Reading a nanobody interface with an anti-sigma factor antagonist

The target is an anti-sigma factor antagonist from Cyanobacteriota: MNQNIKIIQLTGILDGTQADQLRNEVSQCLTTGARCVLIDFQDVTFMDSSGLAALITAVRLIHDQGKKLYLCSVNQQVKMLLELTSMDRIFRIFADQEEFLTQAKDEPSS

The starting binder is a nanobody: QVQLQESGGGLVQAGGSLRLSCAASGTTGRINEMGWYRQAPGKERELVASIDSRGRTNYADSVKGRFTISRDNAKNTVYLQMNSLKPEDTAVYYCAVEIRRSGKITVLTVYWGQGTQVTVSS

Backbone model:
Amino acid sequence: MNQNIKIIQLTGILDGTQADQLRNEVSQCLTTGARCVLIDFQDVTFMDSSGLAALITAVRLIHDQGKKLYLCSVNQQVKMLLELTSMDRIFRIFADQEEFLTQAKDEPSS
Amino acid sequence: QVQLQESGGGLVQAGGSLRLSCAASGTTGRINEMGWYRQAPGKERELVASIDSRGRTNYADSVKGRFTISRDNAKNTVYLQMNSLKPEDTAVYYCAVEIRRSGKITVLTVYWGQGTQVTVSS
């Protein structure tokens, strides 16, 4: 029974240049049996539409395997982009890593 | 494959002490943060104490002054000294170890122990 959590820390500007690396890290999480993925935006200053597309691809990969992807620590610009594109409905967003680690404990294990 | 070996739990009288240990093996990156969480029946899991690679600590308010976290980086082991135990401290205690792999994207993986029961009788 695997209880592990993968946390991907992004930094700076999230655009399309990180799409392949994000996909690769998400794919590795799925093969290593992590329970879920948390993407931490604490050090992200800006996200453009290409960065959002990369994030949506990562969510699709995770959900196709029956697992969950979460966000935390989004700043106001990222929150606004998610709201303007109606993508806030598909993400569960935590204030920070600590809130996630204390509240996401009940995910089913395979 | 990362494995966590927890030990030190058990049954103790109120006012007593216990020392928890958690040793990490099979690591593939740098051990960043180590800590202890606990979960009492019907309650959410909560942070008890954490310690980073530089020795900086963080404690839940409910345990400050009674619990001390420490780590041995050479042995990849974290300890929780629990003094002046109260019935309210009764819970399953989980070791959590954060392993960092750095590249163009930083990846943290949090590994959890299986938990060790601490029961404090009145």
């Amino acid at each position: 029974m695997n209880q592990n959590i993968k946390i991907i820390q992004l930094t700076g500007i999230l655009d399309g240049t990180q799409a392949d690396q994000l996909r690769n890290e998400v794919s590795q999480c799925l093969t290593t049996g992590a329970r879920c993925v948390l993407i931490d935006f604490q050090d992200v200053t800006f996200m453009d539409s290409s960065g959002l597309a990369a994030l949506i691809t990562a969510v699709r990969l995770i959900h196709d395997q029956g697992k969950k992807l979460y966000l935390c620590s989004v700043n106001q610009q990222v929150k606004m982009l998610l709201e303007l594109t109606s993508m806030d409905r598909i993400f569960r967003i935590f204030a920070d890593q600590e809130e996630f680690l204390t509240q996401a404990k009940d995910e089913p294990s395979s | 494959q990362v494995q966590l070996q927890e030990s030190g739990g058990g049954l103790v009288q109120a006012g007593g002490s216990l020392r928890l240990s958690c040793a990490a093996s099979g690591t593939t990156g740098r051990i960043n943060e180590m800590g202890w969480y606990r979960q009492a029946p019907g309650k959410e899991r909560e942070l008890v104490a954490s310690i980073d690679s530089r020795g900086r600590t963080n404690y839940a308010d409910s345990v400050k002054g009674r619990f001390t976290i420490s780590r041995d980086n050479a042995k990849n082991t974290v300890y929780l000294q629990m003094n002046s135990l109260k019935p309210e401290d009764t819970a399953v205690y989980y070791c959590a170890v954060e392993i960092r792999r750095s590249g163009k994207i930083t990846v943290l993986t949090v590994y959890w122990g299986q938990g060790t029961q601490v029961t404090v009788s009145s």

The site spans a target strand from Ile5 to Gln9, adjoining loops, and helices that carry Gln21, Glu25, Gln97, Glu98 and Leu101. The binder's CDR3 loop lies along the strand, with its Thr106, Leu108 and Val110 making backbone hydrogen bonds to the target's Gln9, Ile7 and Ile5. Numbering is sequential along each chain and follows no antibody scheme. All structures and binding outcomes here are computed, not measured.

Each variant adds mutations to the running best, initially the starting binder, and is compared with it. Mutated residues are always the binder's.

What happens when CDR3 takes isoleucine 105 to serine and valine 107 to tryptophan?

Prediction: The variant comes out behind. Ile105 originally rests against the target's Leu10 and Gln21, and Val107 against its Lys6 and Glu25. The variant cannot be placed reliably, so its contacts are unknown. Serine may offer too little nonpolar surface, or tryptophan too much bulk.

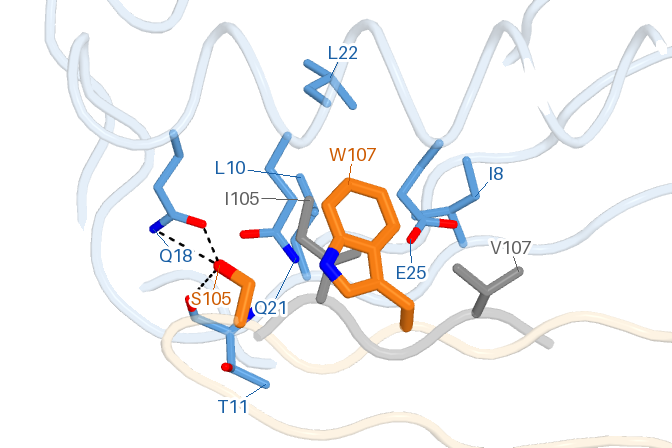
Isoleucine 105 to serine and valine 107 to tryptophan near target Leu10, Gln21 and Glu25, with old side chains gray, new ones orange and target residues blue. Only one of the repeated predictions is pictured each time, with dashes for its possible hydrogen bonds; only those that persist from model to model count as bonds in the text.

What about valine 107 to arginine alone?

Prediction: This mutation is harmful, and the model settles on no dependable pose. Arginine might seem suited to the target's Glu25, but valine also touches the target's Lys6. A long, positive side chain may be crowded or repelled there.

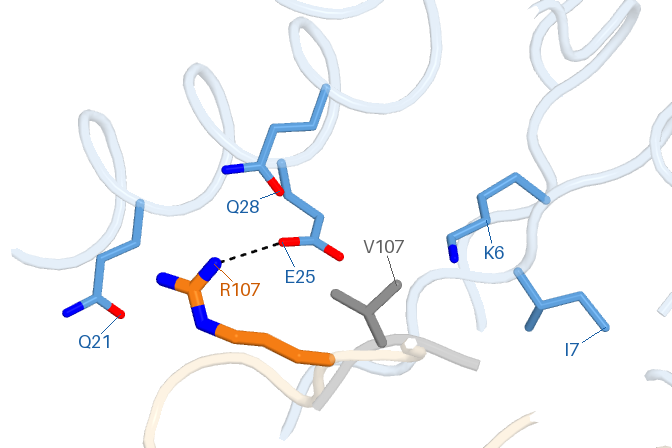
Valine 107 to arginine near target Lys6 and Glu25.

How does glutamate 33 to serine, in CDR1, fare with threonine 109 to methionine, in CDR3?

Prediction: The pair comes out far ahead and becomes the running best. Thr109 only grazes the target's Ile5 and Lys6, whereas the longer methionine lies against both. The binder's framework Tyr37 also packs more closely with the target's Glu98. Position 33 has no lasting contact either way, but the gain cannot be assigned to one mutation.

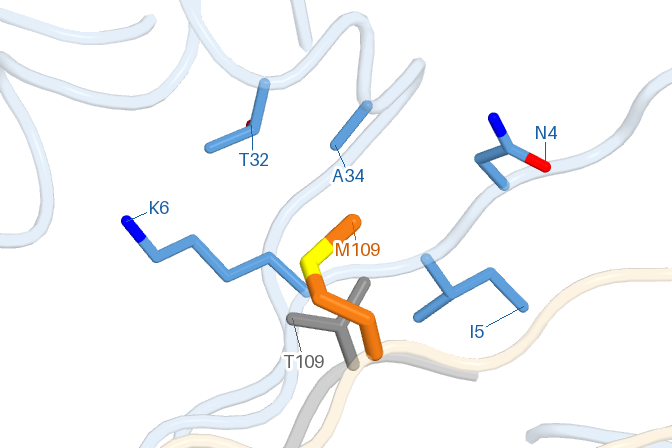
Threonine 109 to methionine near target Ile5 and Lys6.

What does leucine 108 to lysine do in CDR3?

Prediction: It is very harmful. Leucine bonds through its backbone to the target's Ile7 and leans on its Gln9, while the lysine variant has no trustworthy pose. Lysine could make the same backbone bond, so its charge or shape is the likelier problem.

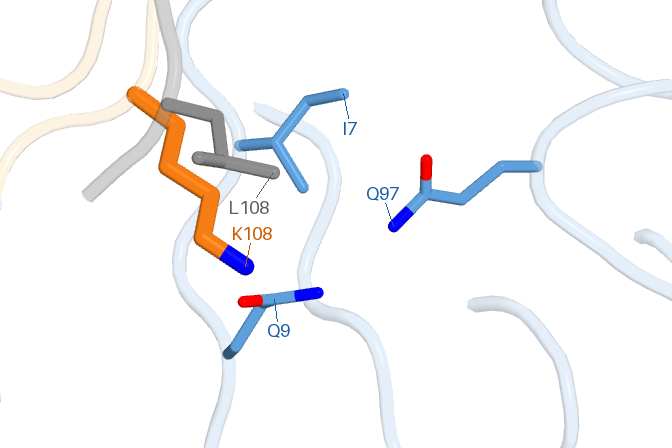
Leucine 108 to lysine, laid onto the earlier design's pose, near target Ile7, Gln9 and Gln97.

And glutamate 98 to lysine, at the base of CDR3?

Prediction: The variant moves far ahead and is the new running best. The binder's glutamate only brushes the target's Gln97. Lysine hydrogen-bonds to that residue and forms a salt bridge with the target's own Glu98. Replacing a like charge with an opposite one plausibly outweighs the packing lost at binder Tyr37, Leu47 and Met109.

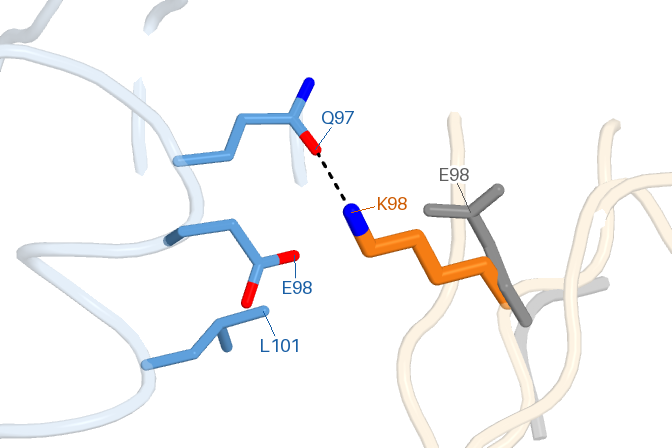
Glutamate 98 to lysine near target Gln97, Glu98 and Leu101.

What follows from valine 107 to arginine, methionine 109 to threonine and valine 110 to threonine, all in CDR3?

Prediction: The variant falls far behind, with no reliable placement. Beforehand, Val107 and Met109 touch the target's Lys6, and Val110 nestles against its Ile5 and Ile7. Arginine is already predicted to be harmful alone, and a hydroxyl at 110 may suit those isoleucines poorly.

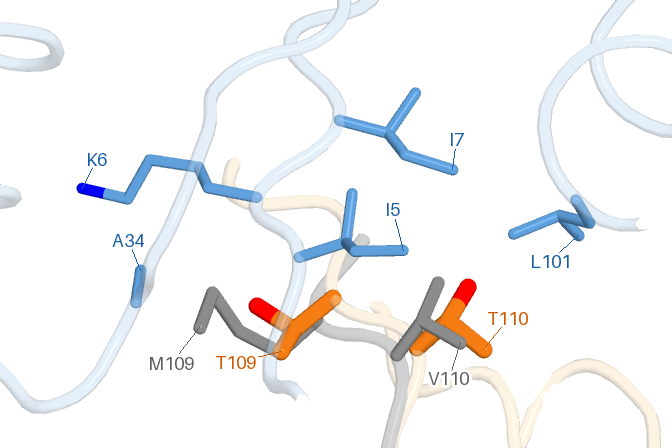
Valine 110 to threonine and methionine 109 to threonine, laid onto the earlier design's pose, near target Ile5, Lys6 and Ile7.

How does lysine 104 to proline affect CDR3?

Prediction: It is harmless but brings no gain, so the running best stands. Both residues rest against the target's Gln21, which suggests that this contact needs neither lysine's charge nor its length.

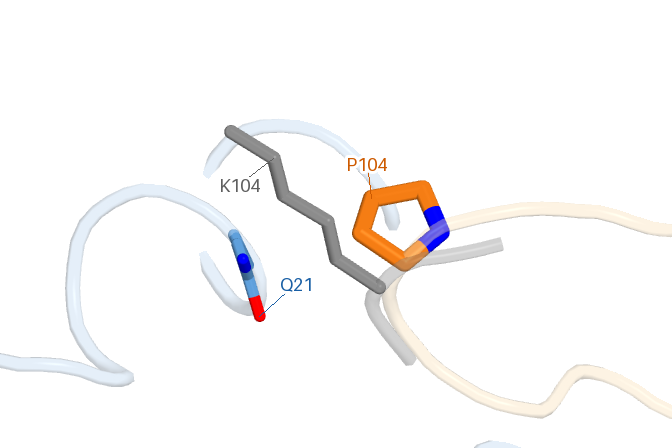
Lysine 104 to proline beside target Gln21.

What if CDR3 takes arginine 101 to serine, leucine 108 to proline and tyrosine 111 to threonine?

Prediction: Together they are very harmful, and the pose becomes uncertain. In the running best, Arg101 forms a salt bridge with the target's Glu25, though close to its positive Lys6, and Tyr111 touches its Asn4. Serine cannot keep the bridge, and proline lacks the backbone NH used in strand pairing, here with the target's Ile7. Either could contribute.

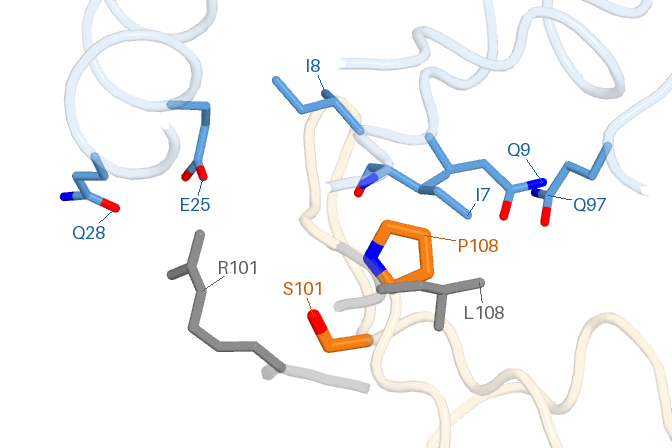
Leucine 108 to proline and arginine 101 to serine near target Ile7, Gln9 and Glu25.

What comes of asparagine 58 to lysine, in CDR2?

Prediction: The variant finishes about level and is not kept. Neither residue stays in contact with the target, so the added charge apparently has nothing to act on.

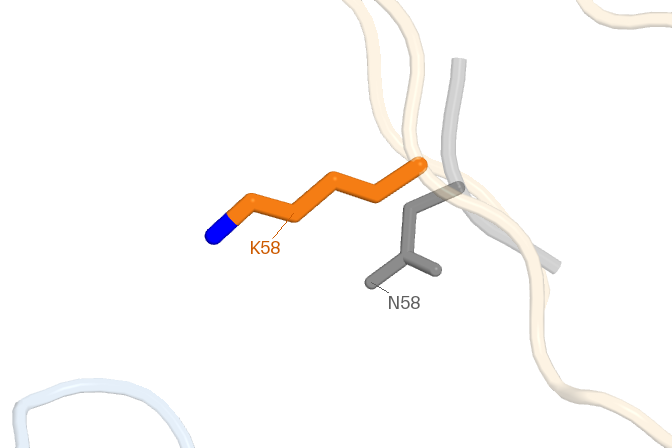
Asparagine 58 to lysine, with no target residue close enough to draw.

How does asparagine 32 to aspartate, in CDR1, combine with lysine 104 to proline and methionine 109 to threonine?

Prediction: The combination is helpful and becomes the running best. Thr109 keeps methionine's contact with the target's Lys6 and adds a hydrogen bond to it. The binder's Val110 reaches the target's Leu101 as Tyr37 leaves it, and binder Tyr111 leaves target Asn4. Pro104 only skims the target's Gln21, and position 32 has no steady contact before or after. The new bond may help, but no variant isolates it.

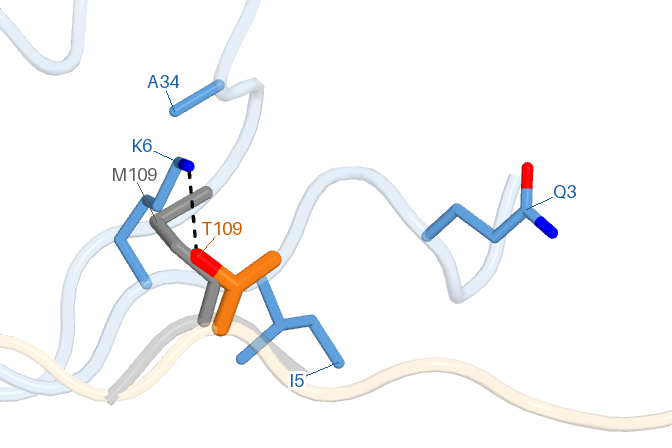
Methionine 109 to threonine near target Ile5 and Lys6.

What about isoleucine 105 to lysine with leucine 108 to histidine?

Prediction: This variant comes out far behind. Lys105 keeps isoleucine's contacts, reaches the target's Glu25 and hydrogen-bonds to its Gln18, while His108 keeps leucine's contacts. However, binder Val107 loses the target's Lys6 and Glu25, and binder Val110 loses its packing with Ile5. The new polar contacts may come at the cost of a snug fit along the strand.

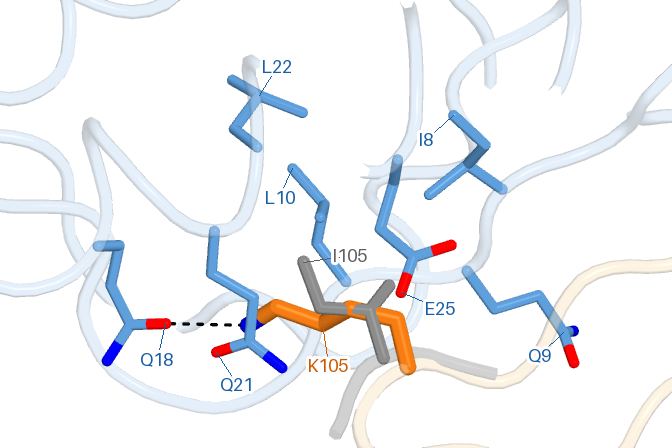
Isoleucine 105 to lysine near target Leu10, Gln18, Gln21 and Glu25.

What does glycine 29 to phenylalanine do in CDR1?

Prediction: It is neutral, and the running best is unchanged. Neither residue holds a contact with the target, although binder Tyr37 regains the target's Leu101.

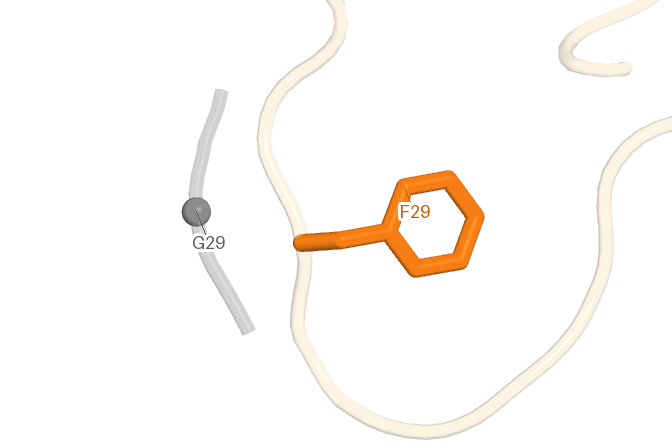
Glycine 29 to phenylalanine, with no target residue close enough to draw.

How does CDR3 respond to proline 104 to glycine, valine 107 to isoleucine and valine 110 to leucine?

Prediction: The variant drops far behind. Glycine, like proline, hardly meets the target's Gln21. Ile107 trades the target's Lys6 for Ile8, and Leu110 loses the target's Ile7, though some packing is gained elsewhere. These contacts do not fully explain so large a drop. The bigger side chains may fit poorly, or glycine may loosen the loop.

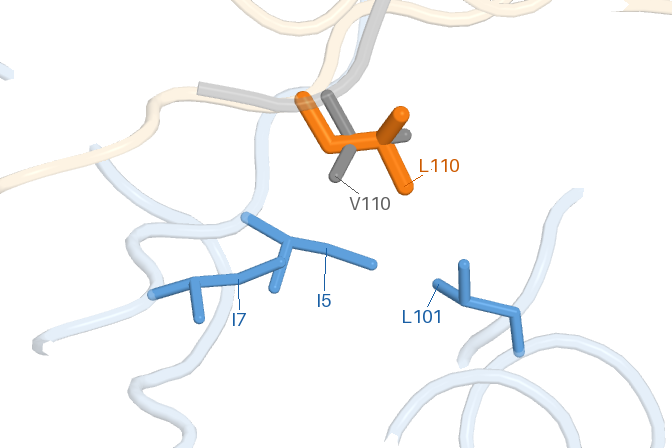
Valine 110 to leucine near target Ile5, Ile7 and Leu101.

What happens with leucine 108 to glutamine and valine 110 to glutamine?

Prediction: The pair is very harmful. Both backbone bonds survive, and Gln108 adds hydrogen bonds to the target's Gln9 and Gln97. But Gln110 gives up valine's packing with the target's Ile5 and Ile7, and binder Val107 loses the target's Lys6. A polar amide probably suits the nonpolar patch at 110 badly.

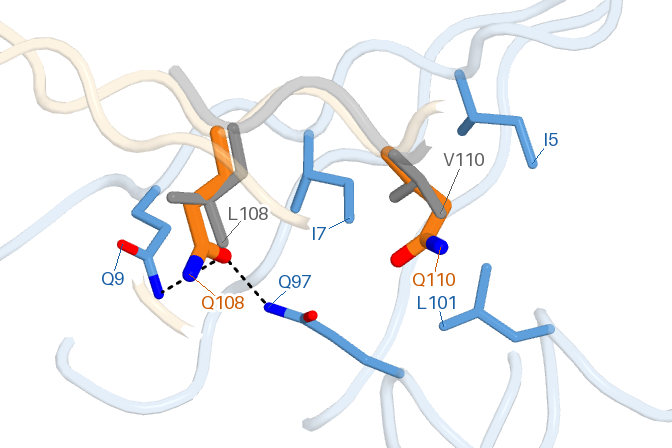
Leucine 108 to glutamine and valine 110 to glutamine near target Ile5, Ile7, Gln9 and Gln97.

What if lysine 98 to glutamate restores the original residue?

Prediction: The reversal lands far behind. Lysine's hydrogen bond to the target's Gln97 gives way to faint contact with Gln97 and Leu101, and binder Tyr37 loses its hydrogen bond to the target's Glu98. This fits the idea that negative charge is unwelcome beside that helix.

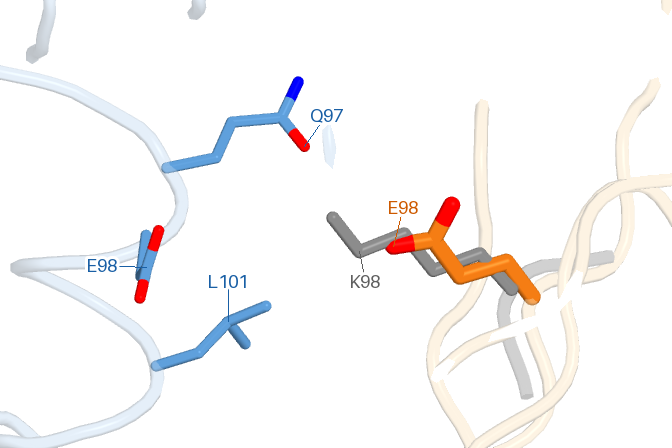
Lysine 98 to glutamate near target Gln97, Glu98 and Leu101.

How does leucine 108 to glutamine fare with tyrosine 111 to threonine?

Prediction: The variant comes out behind. Gln108 adds a hydrogen bond to the target's Gln97, and Thr111 swaps tyrosine's contact with target Gln3 for a hydrogen bond to Asn4. Binder Val107 and Val110 lose packing with the target's Lys6 and Ile5, respectively. Again, extra hydrogen bonds do not seem to repay lost packing.

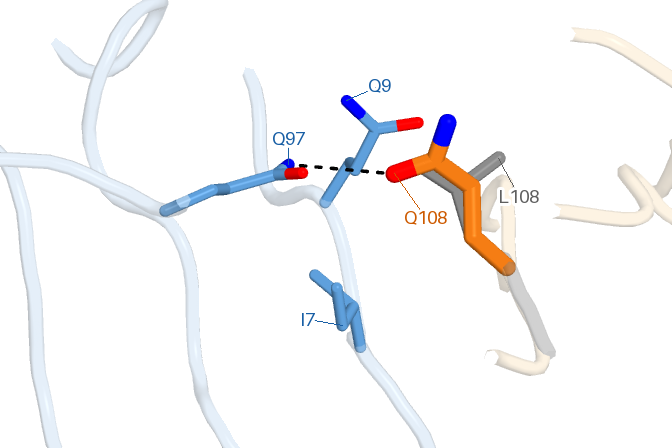
Leucine 108 to glutamine near target Ile7, Gln9 and Gln97.

What results from aspartate 52 to asparagine, in CDR2, with lysine 98 to glutamate?

Prediction: The combination is very harmful. Position 52 has no steady contact in either form. The binder again loses its hydrogen bonds from Lys98 to target Gln97 and from Tyr37 to target Glu98. The mutation at 98, very harmful alone, is the likely cause.

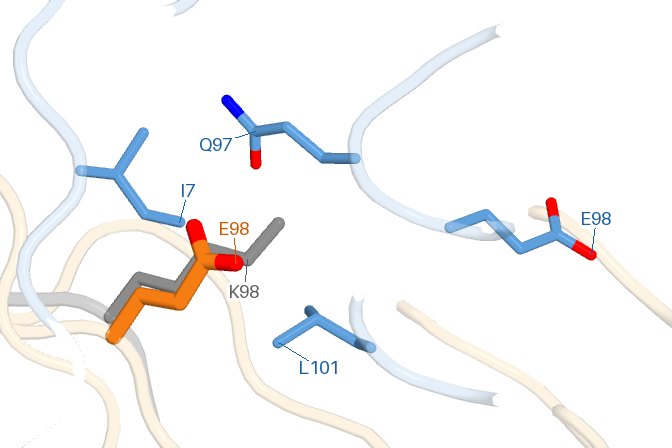
Lysine 98 to glutamate near target Ile7, Gln97, Glu98 and Leu101.

The overall best carries asparagine 32 to aspartate, glutamate 33 to serine, glutamate 98 to lysine and lysine 104 to proline, with position 109 back at threonine. It comes out far ahead of the start in the prediction, and its modelled interface is confident.

Its sequence is: QVQLQESGGGLVQAGGSLRLSCAASGTTGRIDSMGWYRQAPGKERELVASIDSRGRTNYADSVKGRFTISRDNAKNTVYLQMNSLKPEDTAVYYCAVKIRRSGPITVLTVYWGQGTQVTVSS

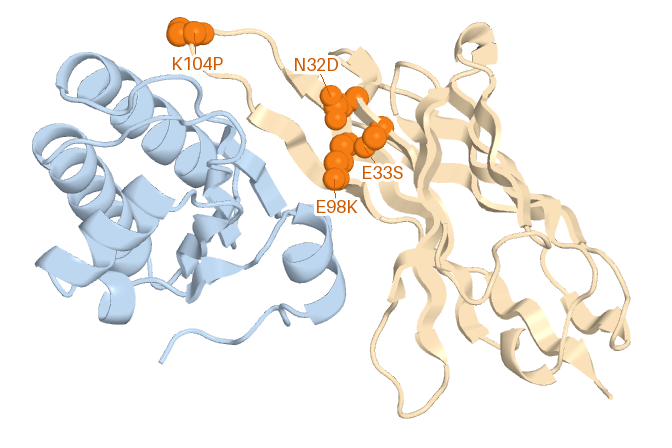
The whole final complex, with the target pale blue, the binder pale orange and side chains that differ from the start as orange spheres.

The predictions favor a CDR3 that pairs with the target's strand through the backbones of binder positions 106, 108 and 110. They favor nonpolar side chains along it: Ile105 against target Leu10 and Gln21, Val107 against Lys6 and Glu25, Leu108 against Gln9, and Val110 against Ile5, Ile7 and Leu101. Much of this evidence comes from combined mutations. The clearest single preference is lysine over glutamate at binder position 98, facing the target's Gln97 and Glu98, where binder Tyr37 also makes a hydrogen bond. Threonine and methionine both serve at 109, beside the target's Lys6.

The predictions argue against arginine at 107, lysine at 108 and glutamate at 98, and more tentatively against proline in the paired strand or larger or polar replacements for the two valines. Single changes at binder positions 29, 58 and 104 are expected to matter little.